# Substitutions in a minibinder against a bacterial beta/gamma crystallin domain protein

The target was a bacterial beta/gamma crystallin 'Greek key' domain-containing protein.

Target sequence: MLARLALPLLFIAAPAFAQEPMSGAEFEAYATGRTLTYAAEGGVFGTEQYLPGRRVIWAFTDDICKEGSWYEDRDMICFAYEDPSAPQCWKFWREGDGLKAQFEGDPAGTELSEVAQSDEPLRCPGPDVGV

Starting binder sequence: MSEVEKEVEEFKEAVKEFLEESPIIQDTKYKAKFYLMLFFVKVLHREGKDDKVSEVYKLIFEFENTEHKNKKEALDFIDKIFDALFKIVRER

Backbone model:
């Protein structure tokens, strides 16, 4: 059985039309169990570990870790950290072997791209017990 | 005013408008942190100033961690952050 990838329009016509953003199920299947590093043009922006149960641990570059969770809201993936009264919502797309993301409401419209992935936990300040 | 300075001024006004329209609570400041960090890394890279990113990030972290008594104090802090960015983009 060969029907590998349906790629019929699979060379996504360049910017002539947009892909739909990832659903929560697509995002969960891709991200859970991984630690992903995101960058903008100027360098690494932050790293996020994705845990079972839609849980996350996030760190901006040069910052401490913060725990949170995510949920799907329409075509967005929304992250709630310690105080969920104003979640951080993003649209995600698959691009190549990774993700591209855009922060909802960002006045600058800056995009992030996944630039690294790992199965190892995010290294936070604190105990690294070294096993 | 240069093109980069116009862009910085427009973005500053957008961030201040966001804060004017929002309660000043930790989640609002955390969202502003995302806006500022995303913009600053992009602008400093285009200006060949990647070595200045940590300097301005310190101010953004300070904004997040400062208890602001009212919106005016938060907005004044935003002015302080953008004054630092303006100085950097004006350097040759």

All structures and changes in binding described here were predicted by computation, and none was measured.

## 1. Mutant K33L

In the starting binder, which served as the first template, K33 on helix 2 lay against target F60 and formed a salt bridge with target D63. When K33L was made, predicted binding went down. The mutant could not be placed on the target with confidence. Leucine cannot pair with a carboxylate, so loss of the salt bridge was a plausible cause.

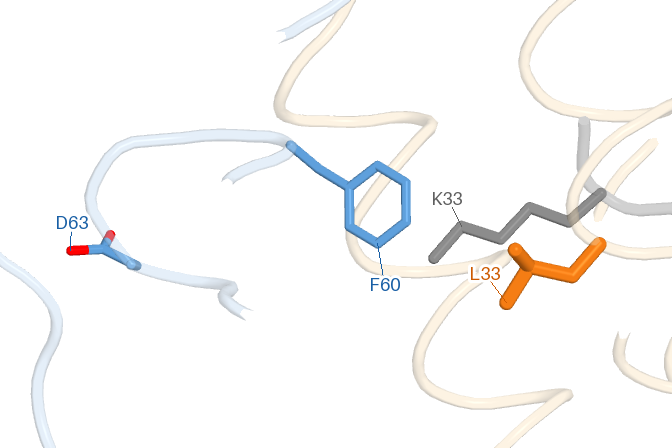
K33L beside target F60 and D63, with the old side chain in gray, the new one in orange and target residues in blue. These views use one predicted model apiece and draw its polar contacts as dashes; the description keeps to bonds found in a majority of the models.

## 2. Mutant Y35R/L38I

On helix 2, Y35 rested on target F103, G105, D106 and P107, and L38 on target F45, F103, T110 and L112. According to the model, Y35R with L38I likely diminished binding. No reliable complex emerged. Either a new charge or a β-branched side chain may have fitted this largely nonpolar surface poorly.

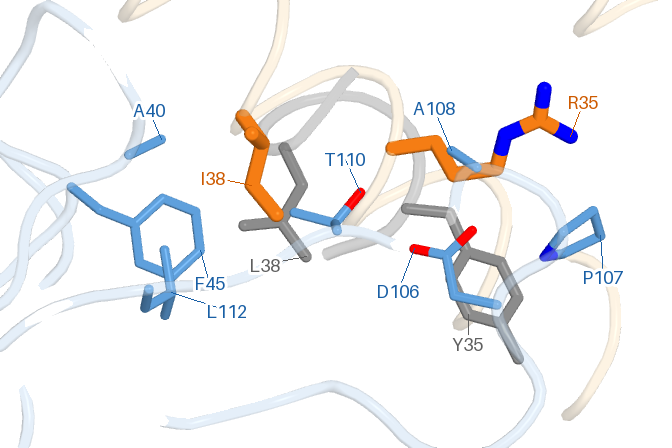
Y35R and L38I, with target F45, D106, P107, T110 and L112.

## 3. Mutant Y30M/F34D

Y30 on helix 2 touched target F60, K66, Y81 and Q88, while F34, a turn along, sat among target F45, W58, F60, W90 and F103. The computed verdict on Y30M/F34D was an impaired binder. Its placement was uncertain. Burying a carboxylate among aromatic rings was probably costly, although the two substitutions were not separated.

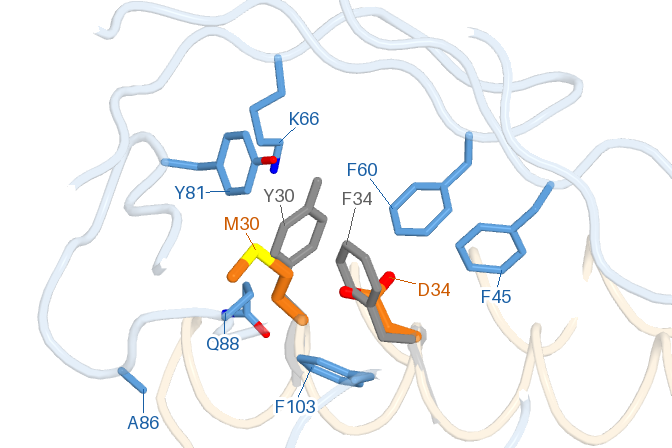
Y30M and F34D overlaid on the template's pose, with target F45, F60, Y81, Q88 and F103.

## 4. Mutant Y35I

Y35I removed the binder ring that lay along target F103 and the G105–P107 loop. The modelled grip on the target was about as tight as before, and the template was kept. I35 touched only target P107, and binder L38 gained a contact with target D106. A smaller hydrophobic side chain apparently sufficed in this background.

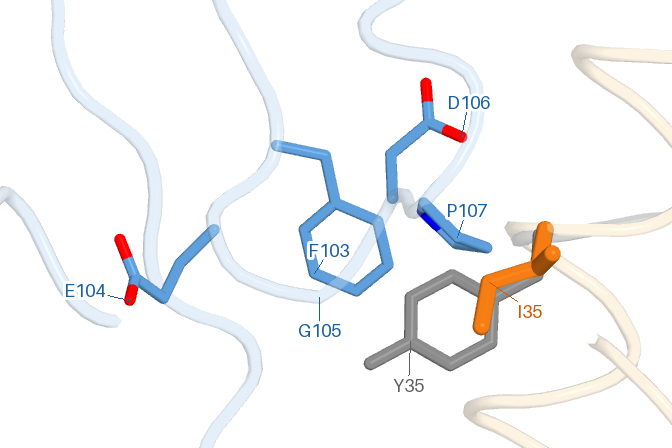
Y35I beside the target segment from F103 to P107.

## 5. Mutant F34Y

F34Y added a hydroxyl to the binder ring seated among target F45, W58, F60, W90 and F103. With it in place, the binder was predicted to outperform the template by a wide margin, and it became the new template.

Y34 kept all these aromatic partners except W58 and also reached target Q88. Elsewhere, binder Y35 gained a hydrogen bond to the backbone of target G105, and binder D27 no longer lay near the like charge of target D83. Tyrosine probably suited an aromatic pocket with a polar rim, and the neighboring adjustments may have contributed.

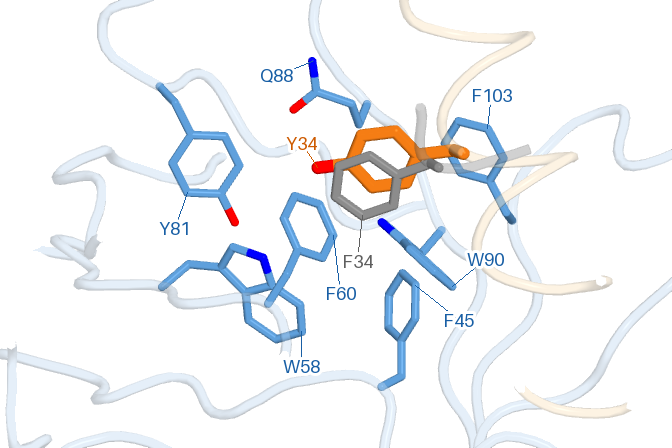
F34Y among target F45, W58, F60, Y81, Q88, W90 and F103.

## 6. Mutant Q26Y/K42H

On helix 2, Q26 touched target S85, while K42 contacted target A40, E41 and T110, hydrogen bonding to the last. Introducing Q26Y and K42H lowered predicted binding. Y26 lay on target A86, and H42 kept the lysine's neighbors but bonded to target E41 instead. The salt bridge between binder R46 and target E41 disappeared, as did contacts of binder F11 and F39 with target P107 and A108, respectively. These losses may have outweighed new polar contacts elsewhere.

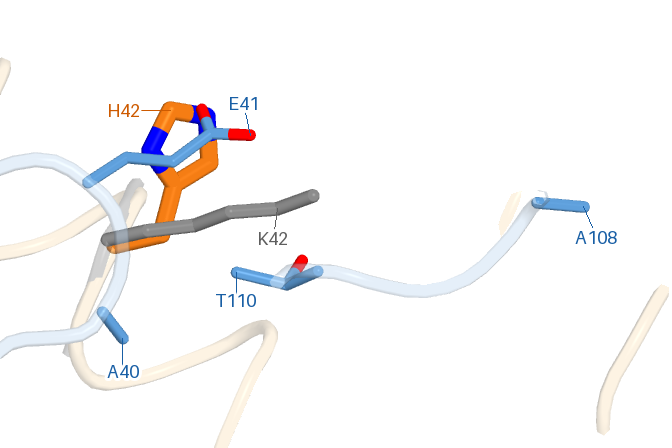
K42H with target A40, E41, A108 and T110.

## 7. Mutant Y34R/Y35T

Binder Y34 filled the target's aromatic pocket, and Y35 lay along the target's G105–P107 loop, bonded to its backbone. The model indicated that Y34R with Y35T likely weakened binding greatly. No dependable arrangement was found for the complex. Removing both rings presumably stripped away much of the central packing, while also bringing a charge to the pocket.

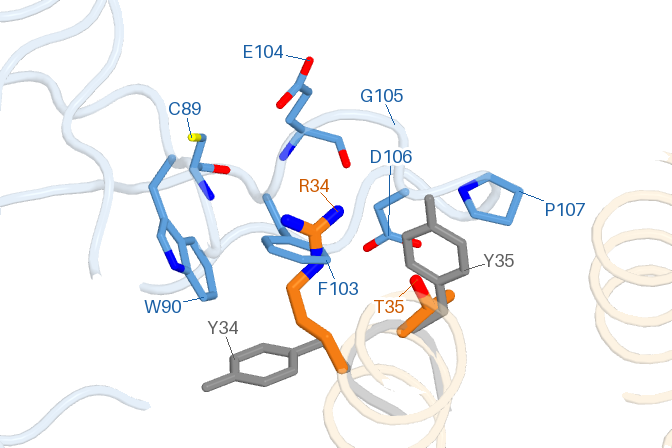
Y34R and Y35T overlaid on the template's pose, with target W90, F103, G105 and P107.

## 8. Mutant K31R/Y34N

K31 on helix 2 only grazed target F103, whereas Y34 engaged target F45, F60, Q88, W90 and F103. The prediction for K31R/Y34N was a severely impaired binder. It shifted on the target, and neither new residue held a stable contact. Asparagine was probably too small and polar for the pocket, though a contribution from K31R could not be excluded.

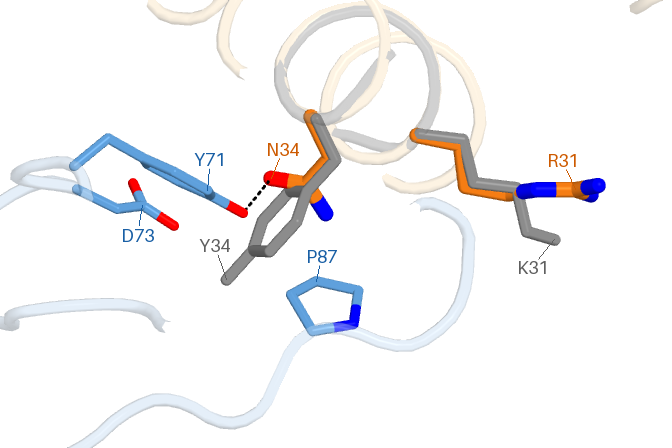
K31R and Y34N, with the template overlaid on the mutant's pose near target Y71, D73 and P87.

## 9. Mutant F39T

F39 on helix 2 leaned on target A108. The F39T mutant's computed grip was far looser than the template's. T39 made no lasting contact, the binder moved, and the hydrogen bond from binder Y35 to target G105 was lost. The effect was large for such a modest contact, suggesting that the ring helped to seat the binder against this loop.

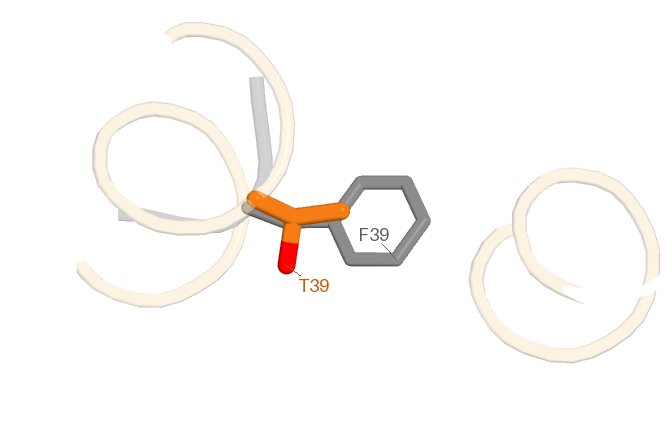
F39T, with the template overlaid on the mutant's pose and no target residue near enough to be drawn.

## 10. Mutant L38P/F61V

Binder L38 nestled against target F45, W90, F103, T110 and L112, and F61 on helix 3 touched target D63. Carrying L38P and F61V, the binder was expected to underperform the template. P38 no longer reached target W90 or F103, and V61 had no consistent partner. Proline is short and tends to distort helices, which may explain the decline, but its effect was not isolated.

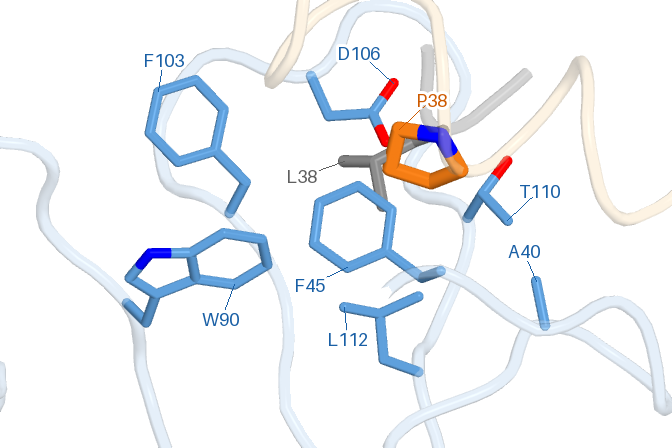
L38P with target F45, W90, F103, T110 and L112.

## 11. Mutant D27N/Y57R

D27 on helix 2 touched target A86, and Y57 on helix 3 just brushed target F45. When D27N and Y57R were made together, predicted binding went up, and this mutant became the template.

N27 stayed on target A86, while R57 hydrogen bonded to the backbone of target T61. Binder H45 gained a bond to the backbone of target G42, and binder V41 gained contacts with target A40 and F45. Both substitutions made the binder more positive, which plausibly suited the acidic target loops carrying D62, D63 and D83. Neither could be credited alone.

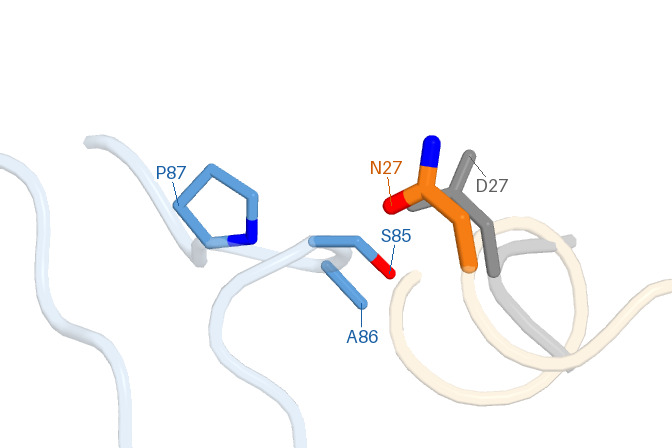
D27N beside target S85, A86 and P87.

## 12. Mutant K31Q/Y35I

Binder K31 made marginal contact with target F103, and Y35 covered target F103 and G105–P107, bonding to the G105 backbone. By the model's account, K31Q with Y35I likely reduced binding. Q31 bonded to the backbone of target P87, and I35 kept most of the tyrosine's packing but not its hydrogen bond. Y35I had been neutral in mutant 4, whose template lacked that bond, so either the bond now mattered or K31Q carried the cost.

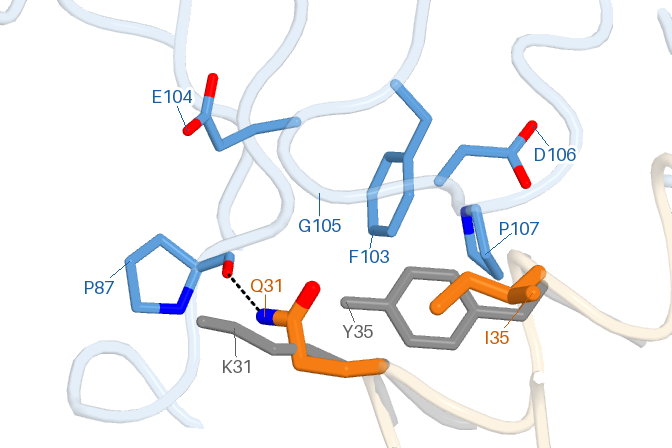
K31Q and Y35I with target P87 and F103 through P107.

## 13. Mutant N27L/K42E

Binder N27 rested on target A86, and K42 lay against target A40 and E41 while bonding to target T110. The modelled verdict on N27L/K42E was a greatly impaired binder. Its position on the target was unresolved. Repulsion between the new glutamate and target E41 was a likely cause, although leucine at position 27 may have added to the loss.

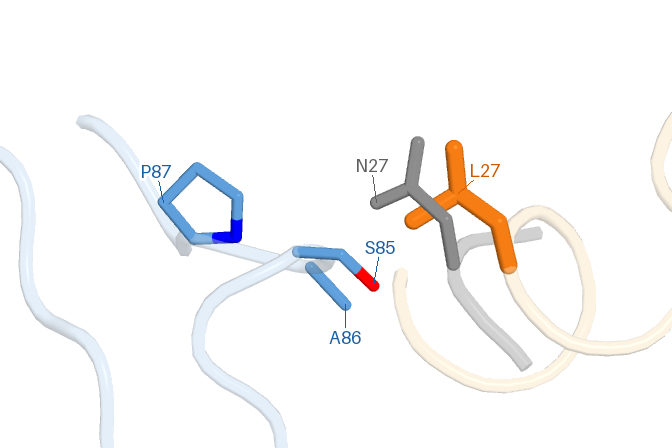
N27L overlaid on the template's pose, with target S85, A86 and P87.

## 14. Mutant F39Y

F39Y added a hydroxyl to the binder ring that touched target A108. The predicted grip was neither appreciably tighter nor looser, and the template was retained. Y39 made the same contact. Taken with F39T, this suggested that the position needed the ring's bulk and was indifferent to the hydroxyl.

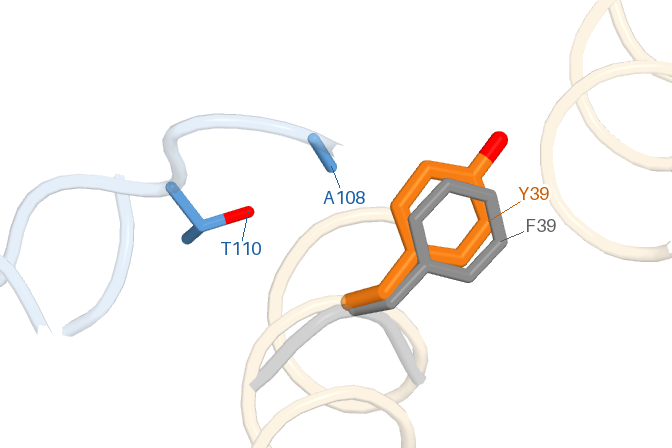
F39Y beside target A108 and T110.

## 15. Mutant F11S

F11 on helix 1 covered target P107 and A108. With F11S in place, the binder was predicted to fall far short of the template. S11 held no stable contact, binder A14 lost target P107, and binder Y35 lost both its packing against target F103 and its bond to target G105. The phenylalanine thus appeared to support a wider set of contacts around this loop.

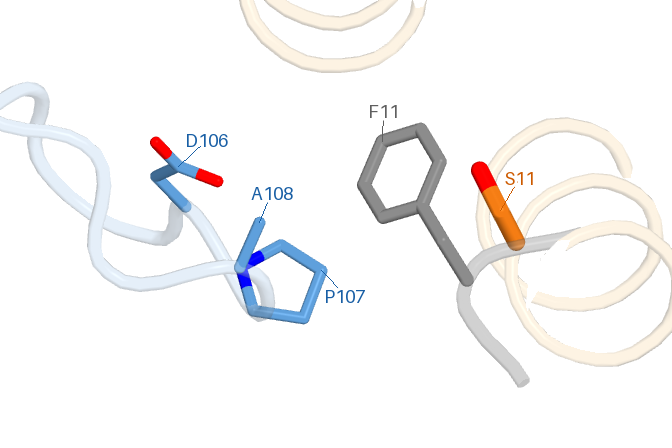
F11S with target D106, P107 and A108.

## 16. Mutant F11E/L38Y

Binder F11 lay over target P107 and A108, and L38 fitted among target F45, W90, F103, T110 and L112. On introducing F11E and L38Y, computed binding dropped sharply. The model gave no trustworthy complex. Given the result for F11S, losing the ring at position 11 may have been enough, and tyrosine may also have crowded the leucine's site.

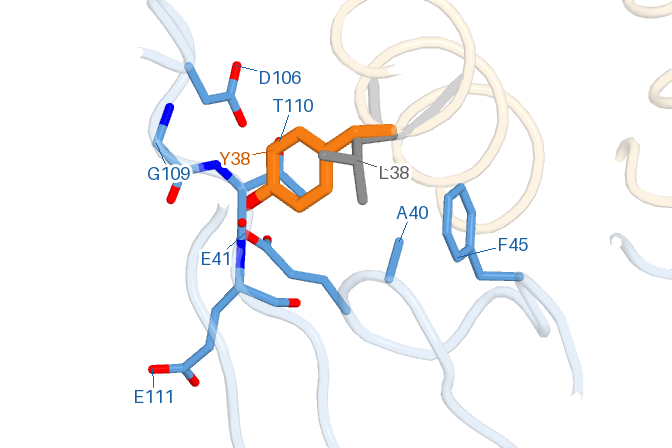
L38Y overlaid on the template's pose, with target A40, F45, D106 and T110.

## 17. Mutant Y30T/S54K

Y30 on helix 2 touched target A86 and Q88, while S54 on helix 3 had no regular partner on the target. The model suggested that Y30T with S54K likely enhanced binding, and both were carried forward. T30 kept the contact with target Q88, and K54 only skimmed target D62. These contacts did not explain the gain, though added positive charge near the target's acidic loop may have helped.

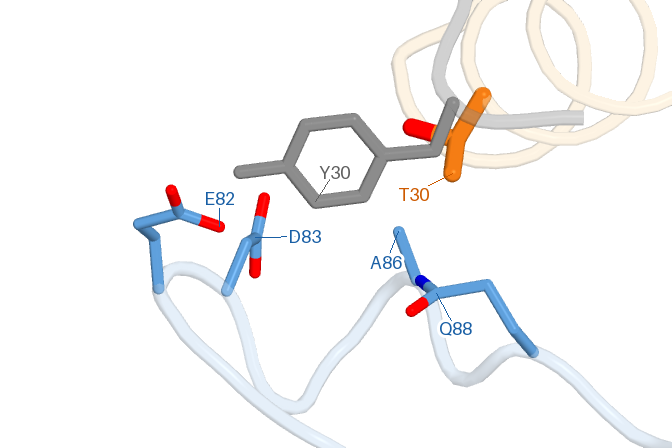
Y30T with target E82, D83, A86 and Q88.

## Final design and the target's preferences

Mutant 17 was the best design overall. It carried D27N, Y30T, F34Y, S54K and Y57R, and was predicted to bind far better than the starting binder.

Final binder sequence: MSEVEKEVEEFKEAVKEFLEESPIIQNTKTKAKYYLMLFFVKVLHREGKDDKVKEVRKLIFEFENTEHKNKKEALDFIDKIFDALFKIVRER

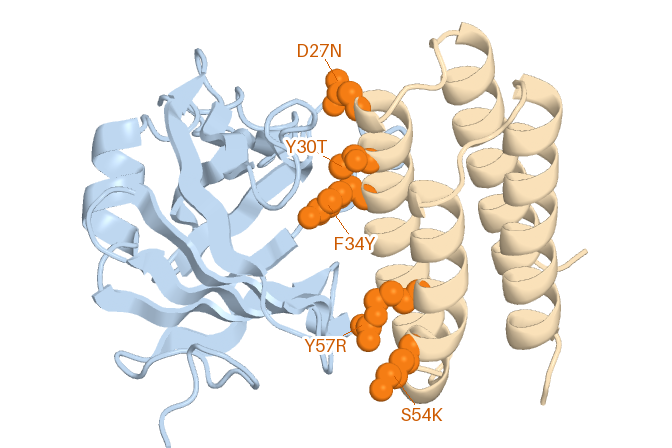
The whole final complex, with the target in pale blue, the binder in pale orange and side chains that differ from the start as orange spheres.

The predictions favored a hydrophobic face on helix 2, formed by Y34, M37 and L38, set against target F45, F60, W90 and F103. Tyrosine at position 34 gave the only gain traceable to a single substitution. Around the target's G105–A108 loop, they favored phenylalanine at binder position 11 and either phenylalanine or tyrosine at 39. Tyrosine was the safer choice at 35, although isoleucine was tolerated in the starting background.

At the polar edges, the predictions favored lysine over leucine at binder position 33 in the starting background, retention of K42 near target E41 and T110, and the pairs N27/R57 and T30/K54, each of which placed a basic side chain near the target's T61–D63 loop. They argued against small polar residues at binder positions 11 and 39. On the less direct evidence of double mutants, they also disfavored charged or small polar residues at 34, isoleucine, proline or tyrosine at 38, and an acidic residue at 42.